# Shaping a minibinder for a HicB-like antitoxin

The target is a bacterial protein containing a HicB-like antitoxin domain. Its binding site spans a helix face, several strands and a loop, mixing hydrophobic side chains with mostly acidic charges.

Target sequence: MRYAIVIEPVNEPGFPPGYFYAHIPVLDLTTPGEGIEGAKAAAQDLTRLWVEEKRARGEQVPREADRSARSARS

Starting 77-residue minibinder: SEEEEEEERIERALEELERALREGERAGRPVTFSFRTRRGRRRRVVFPASGSYSPPPGARFPSPEELLALVRRALRA

Nothing here is measured experimentally: all structures and binding effects are computational predictions. Each trial alters the template, meaning the best design so far. Residues belong to the binder unless identified as the target's.

## Trial 1

Problem: Is A49→P likely to make the binder stickier toward the target?

Solution: Yes, it is predicted to be stickier, and this becomes the template. Loop residue A49 has no lasting contact, whereas proline rests against target G14 and F15. Its ring plausibly stiffens the loop while offering the phenylalanine a nonpolar surface.

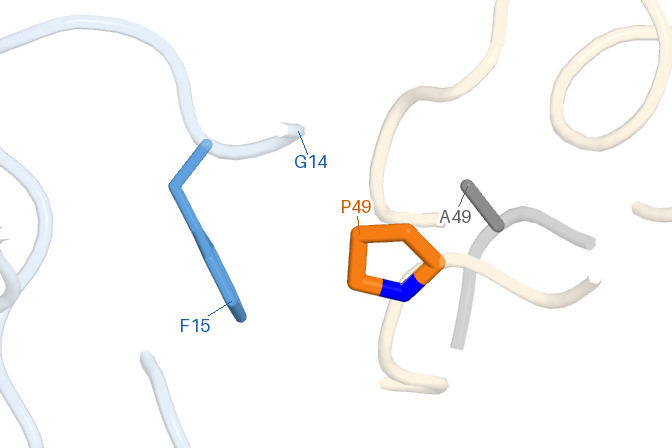
A49→P beside target G14 and F15, with the old side chain gray, the new one orange and target residues blue. Dashes in these pictures mark polar contacts in a single prediction; the text counts only contacts that most of the models share.

## Trial 2

Problem: What is the net effect of R43→H/R44→N/R60→Y/F61→H on binding?

Solution: A large predicted loss. Strand position 43 gives up its salt bridge to target D45. In the loop, H61 gains a hydrogen bond to the backbone of target T30 but leaves target Y21. Removing three arginines may also suit this acidic surface poorly.

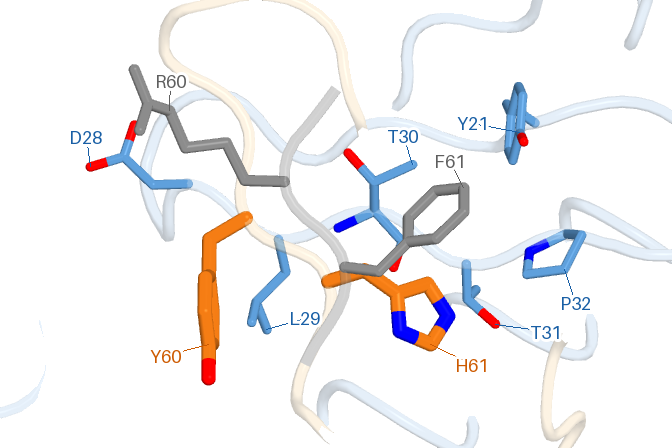
R60→Y/F61→H near target Y21, D28 and T30.

## Trial 3

Problem: How does F47→T/A59→R affect complex formation?

Solution: Complex formation is predicted to be favoured, and both substitutions enter the template. Loop position 59 shifts from target T30 to H23, probably helped by arginine's reach. Strand residue T47 only grazes target P32, where phenylalanine has no steady contact. F35 and R43 also pick up target L49, so the benefit may be partly indirect.

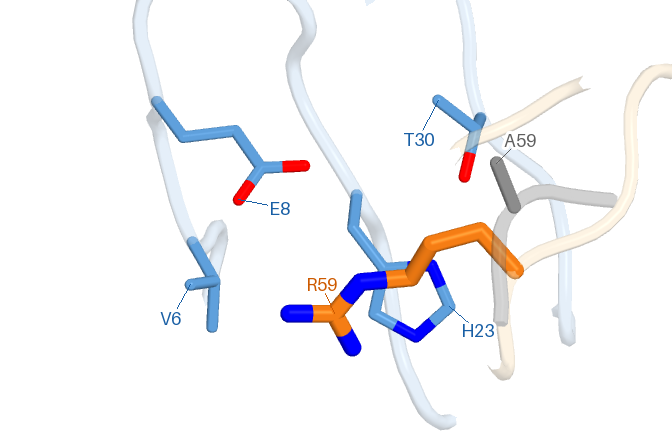
A59→R near target E8, H23 and T30.

## Trial 4

Problem: Does F61→N improve complementarity at the interface?

Solution: No, predicted binding worsens sharply. F61 lies against target Y21 and T30, while the variant cannot be placed reliably on the target. A small polar amide probably cannot replace that hydrophobic packing.

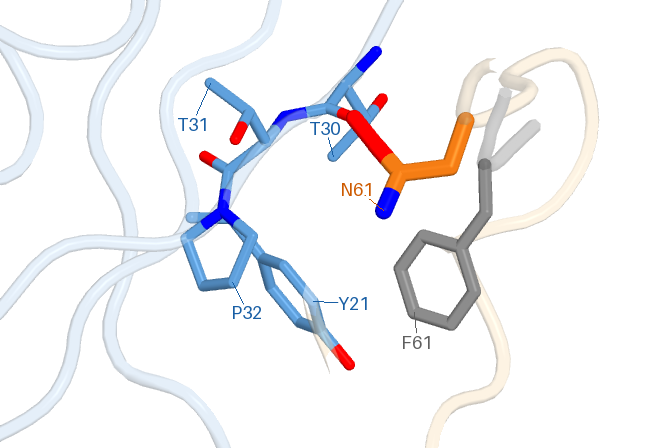
F61→N near target Y21 and T30.

## Trial 5

Problem: With R29→A/S54→K, would the complex be more or less stable?

Solution: Less stable, by prediction. Shortening loop residue R29 removes its packing against target P16. K54, also in a loop, merely brushes target E12 without forming a salt bridge, so its charge seems to offer little compensation.

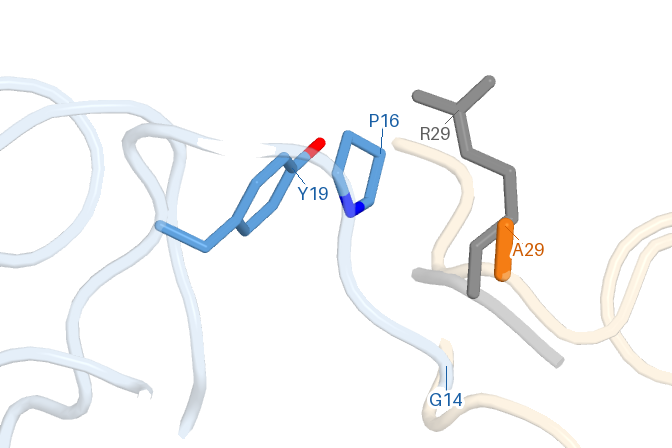
R29→A near target G14 and P16.

## Trial 6

Problem: Is R44→K/L70→I likely to make the binder stickier?

Solution: No, it is predicted to be much less sticky. Strand position 44 loses a backbone hydrogen bond with target D45. Helix residue I70 keeps leucine's partners, target L49 and E53, and adds target W50. These modest changes do not fully explain the drop.

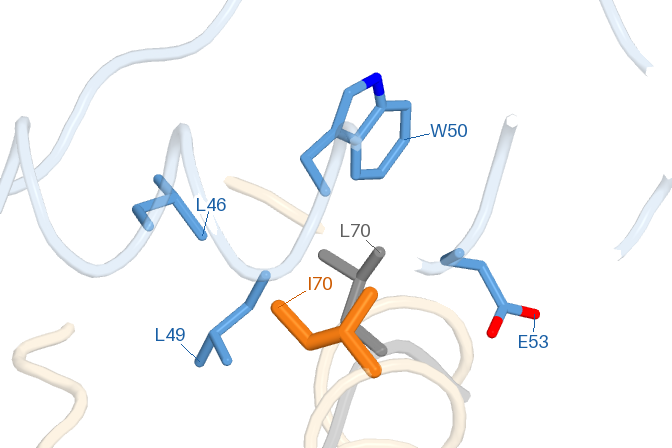
L70→I near target L49, W50 and E53.

## Trial 7

Problem: What is the net effect of P30→R/V46→Y/R59→V/P62→Y?

Solution: A large loss in computed binding, with no dependable bound arrangement. In the template, P30 meets target F15, Y19 and P32, V46 meets target P32 and A42, R59 meets target H23, and P62 meets target L29. Enlarging three compact residues may crowd these surfaces.

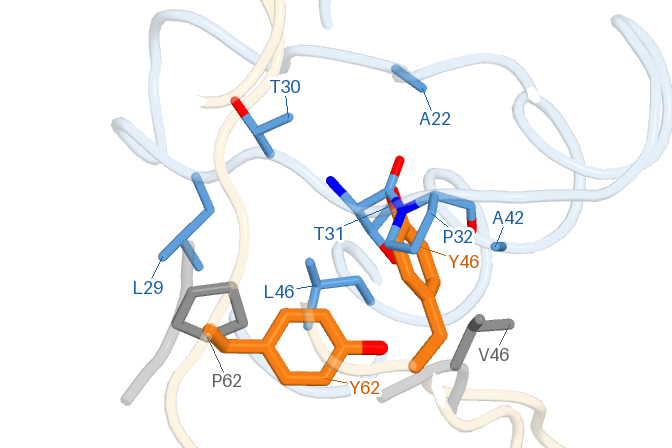
V46→Y/P62→Y overlaid on the template's pose, near target L29, P32 and A42.

## Trial 8

Problem: How does R43→K/S54→H/R60→H/V71→S affect complex formation?

Solution: It is predicted to be strongly disfavoured. H60 lacks arginine's salt bridge to target D28. Position 43 stops packing against target R48 and L49, yet keeps a potentially repulsive charge near the former. Helix position 71 loses its light touch on target L49, and position 54 remains marginal.

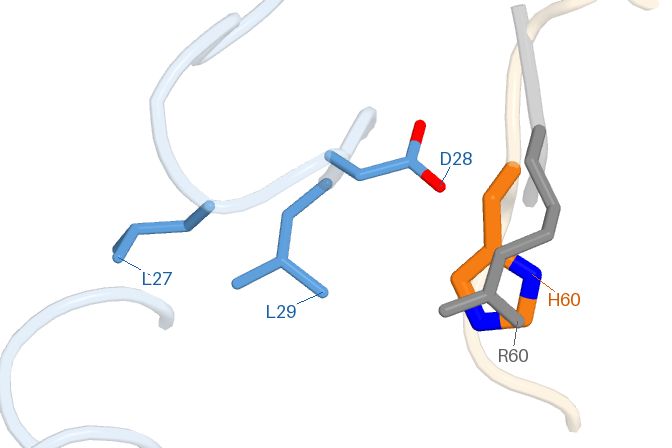
R60→H near target D28 and L29.

## Trial 9

Problem: Does S54→P/P62→L/L67→Y/R73→H improve complementarity?

Solution: Yes, modelled binding improves, and all four join the template. P54 settles against target E12, L62 retains target L29, and helix residue Y67 skims target T30, T31 and L46. H73 still contacts target E53, without arginine's salt bridge. Elsewhere, V45 and P48 gain packing and V46 gains a backbone hydrogen bond to target T31, suggesting a better overall fit that no single substitution can claim.

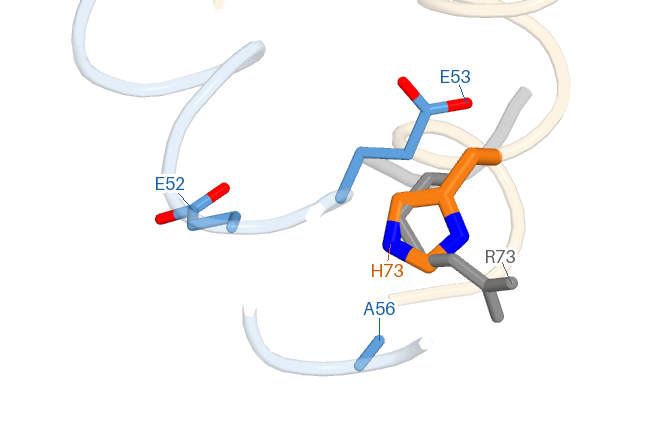
R73→H near target E53 and A56.

## Trial 10

Problem: With P30→L/H73→R, would the complex be more or less stable?

Solution: Much less stable, as computed. Position 30 trades target P32 for P16, which R29 no longer contacts. R73 restores its salt bridge to target E53 but approaches the positive target R57. Meanwhile, R43 and R44 lose salt bridges to target E52 and D45, possibly outweighing the restored one.

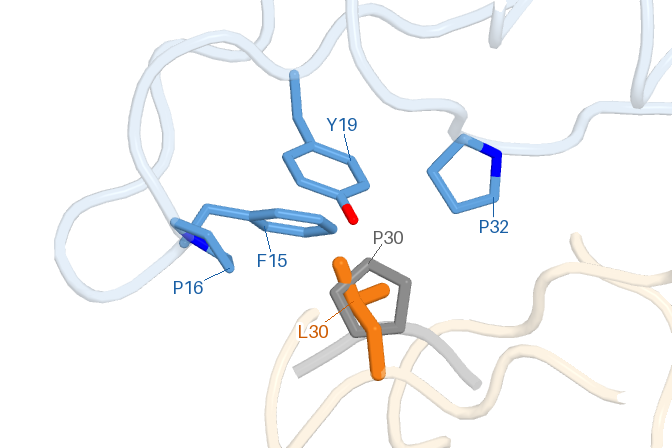
P30→L near target F15, P16, Y19 and P32.

## Trial 11

Problem: Is P56→M likely to make the binder stickier?

Solution: No, it is expected to be less sticky. Both residues contact target Y21, but nearby Y53 loses packing with target E12 and a hydrogen bond to the backbone of target G14. Proline may hold this loop in a shape that flexible methionine cannot maintain.

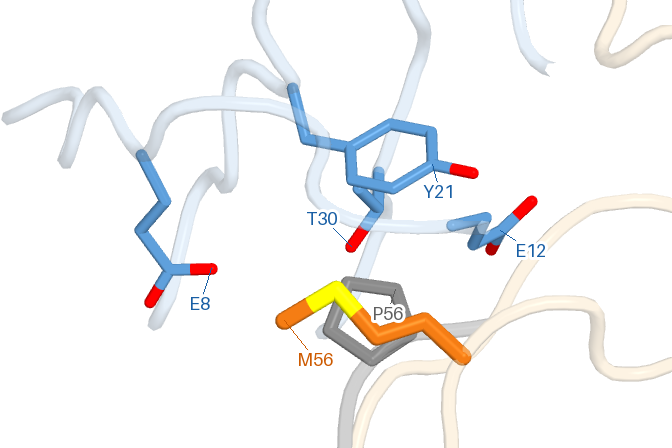
P56→M near target E12 and Y21.

## Trial 12

Problem: What net effect does R43→H/R44→T/P49→H/L70→Y have on binding?

Solution: A large predicted loss, leaving the binder's placement uncertain. The arginines that pair with target E52 and D45 are gone, as is the proline against target F15. Tyrosine may also be too bulky for leucine's place beside target L49 and E53.

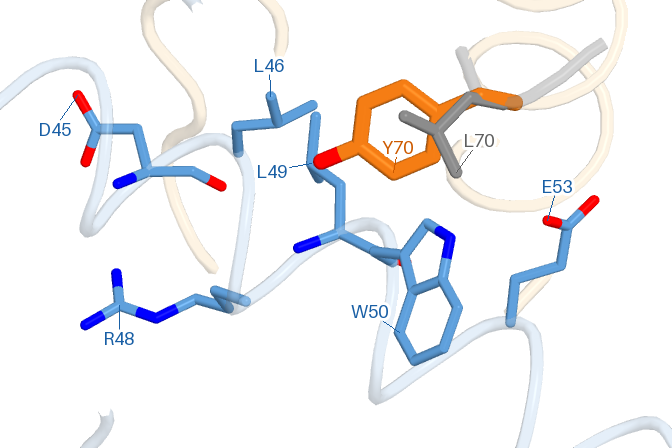
L70→Y overlaid on the template's pose, near target L49 and E53.

## Trial 13

Problem: How does P48→L/R59→E affect complex formation?

Solution: It is predicted to be heavily disfavoured. E59 hydrogen-bonds to target T30, but reversing the charge forfeits a salt bridge to target E8. Loop residue L48 keeps target P32 and reaches target F15, apparently displacing P49 from that ring.

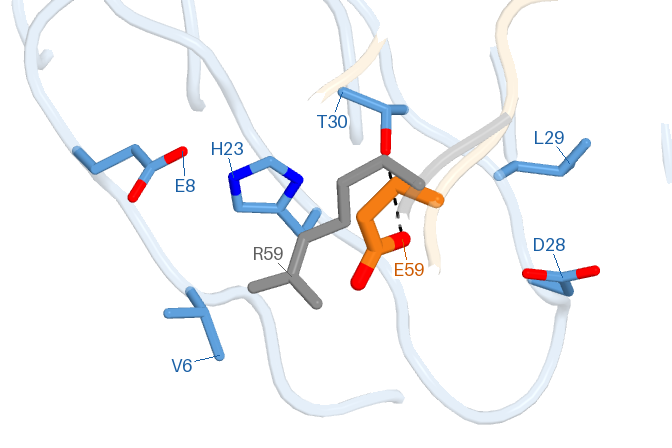
R59→E near target E8, H23 and T30.

## Trial 14

Problem: Does R43→M/R44→I/V46→I/R60→L improve complementarity?

Solution: No, predicted binding worsens greatly, and no convincing complex emerges. The three template arginines face target E52, D45 and D28, whose charges hydrocarbon or thioether side chains cannot balance. That is a plausible cause, although the effect of enlarging V46 cannot be separated.

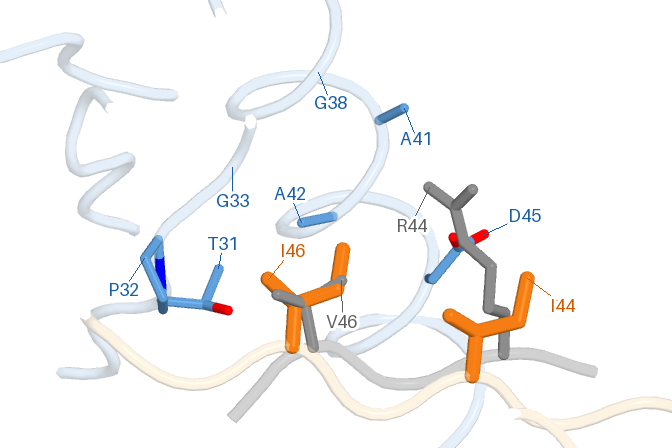
R44→I/V46→I overlaid on the template's pose, near target P32, A42 and D45.

## Trial 15

Problem: With R59→E/R60→K/L70→F/A74→E, would the complex be more or less stable?

Solution: Far less stable in the prediction, with no trustworthy bound geometry. Judging from the template, E59 could repel target E8, while F70 adds bulk and E74 adds charge beside the hydrophobic target L49. K60 preserves the positive charge near target D28.

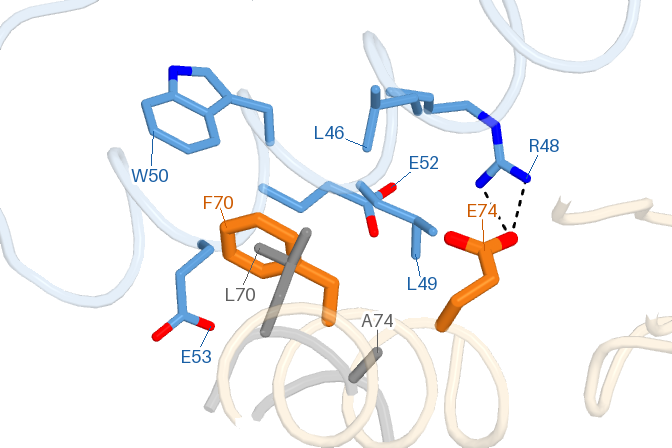
L70→F/A74→E near target L49, E52 and E53.

## Trial 16

Problem: Is F61→L likely to make the binder stickier?

Solution: No, predicted binding is about unchanged, and the template keeps F61. Leucine retains target T30 while losing target Y21. Set against the asparagine result on an earlier template, this suggests that hydrophobicity matters more here than an aromatic ring.

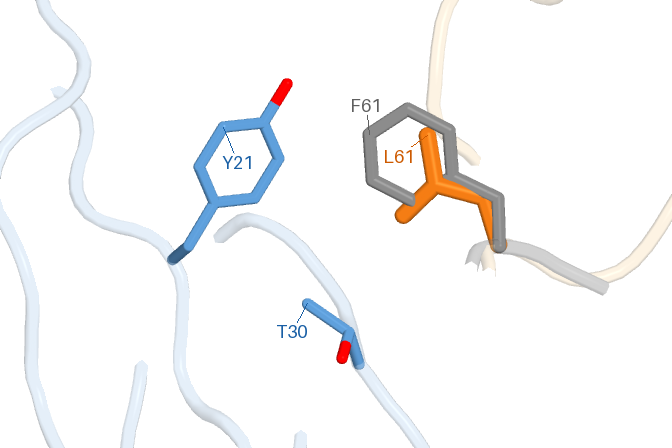
F61→L near target Y21 and T30.

## Trial 17

Problem: What is the net effect of P30→G/R44→D/P56→Q/R59→L?

Solution: A large loss in modelled binding. Salt bridges to target D45 and E8 disappear, G30 only grazes target Y19, and Q56 leaves target Y21. L59 contacts target Y21, H23 and T30, but apparently cannot offset these losses. Removing two prolines may also loosen the loops.

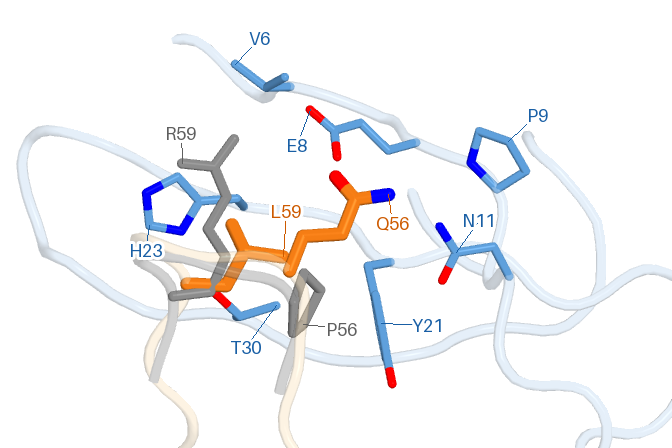
P56→Q/R59→L near target E8, Y21 and H23.

## What this target wants

The best design comes from trial 9 and is predicted to bind far better than the start. It carries F47→T/A49→P/S54→P/A59→R/P62→L/L67→Y/R73→H.

Final sequence: SEEEEEEERIERALEELERALREGERAGRPVTFSFRTRRGRRRRVVTPPSGSYPPPPGRRFLSPEEYLALVRHALRA

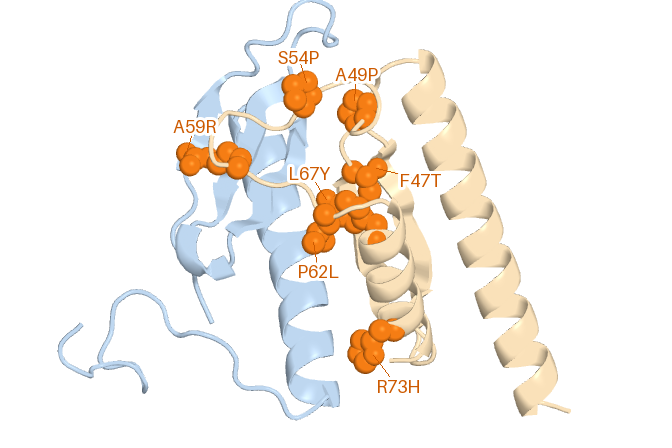
The final complex, with the target pale blue, the binder pale orange and side chains that differ from the start as orange spheres.

The predictions favour compact, rigid prolines at binder positions 30, 49, 54 and 56, against target E12, F15, Y19 and Y21. They favour arginines at 43, 44, 59 and 60, facing target E52, D45, E8 and D28 respectively. Hydrophobic residues complete the fit: V46 against target P32, phenylalanine or leucine at 61 against target T30, L62 against target L29, and L70 against target L49.

They disfavour asparagine at 61 and methionine at 56, both tested alone. With less certainty, because the substitutions come in groups, they also argue against replacing the interface arginines, even with lysine, placing acids opposite the target's acids, or enlarging residues 30, 46 and 70.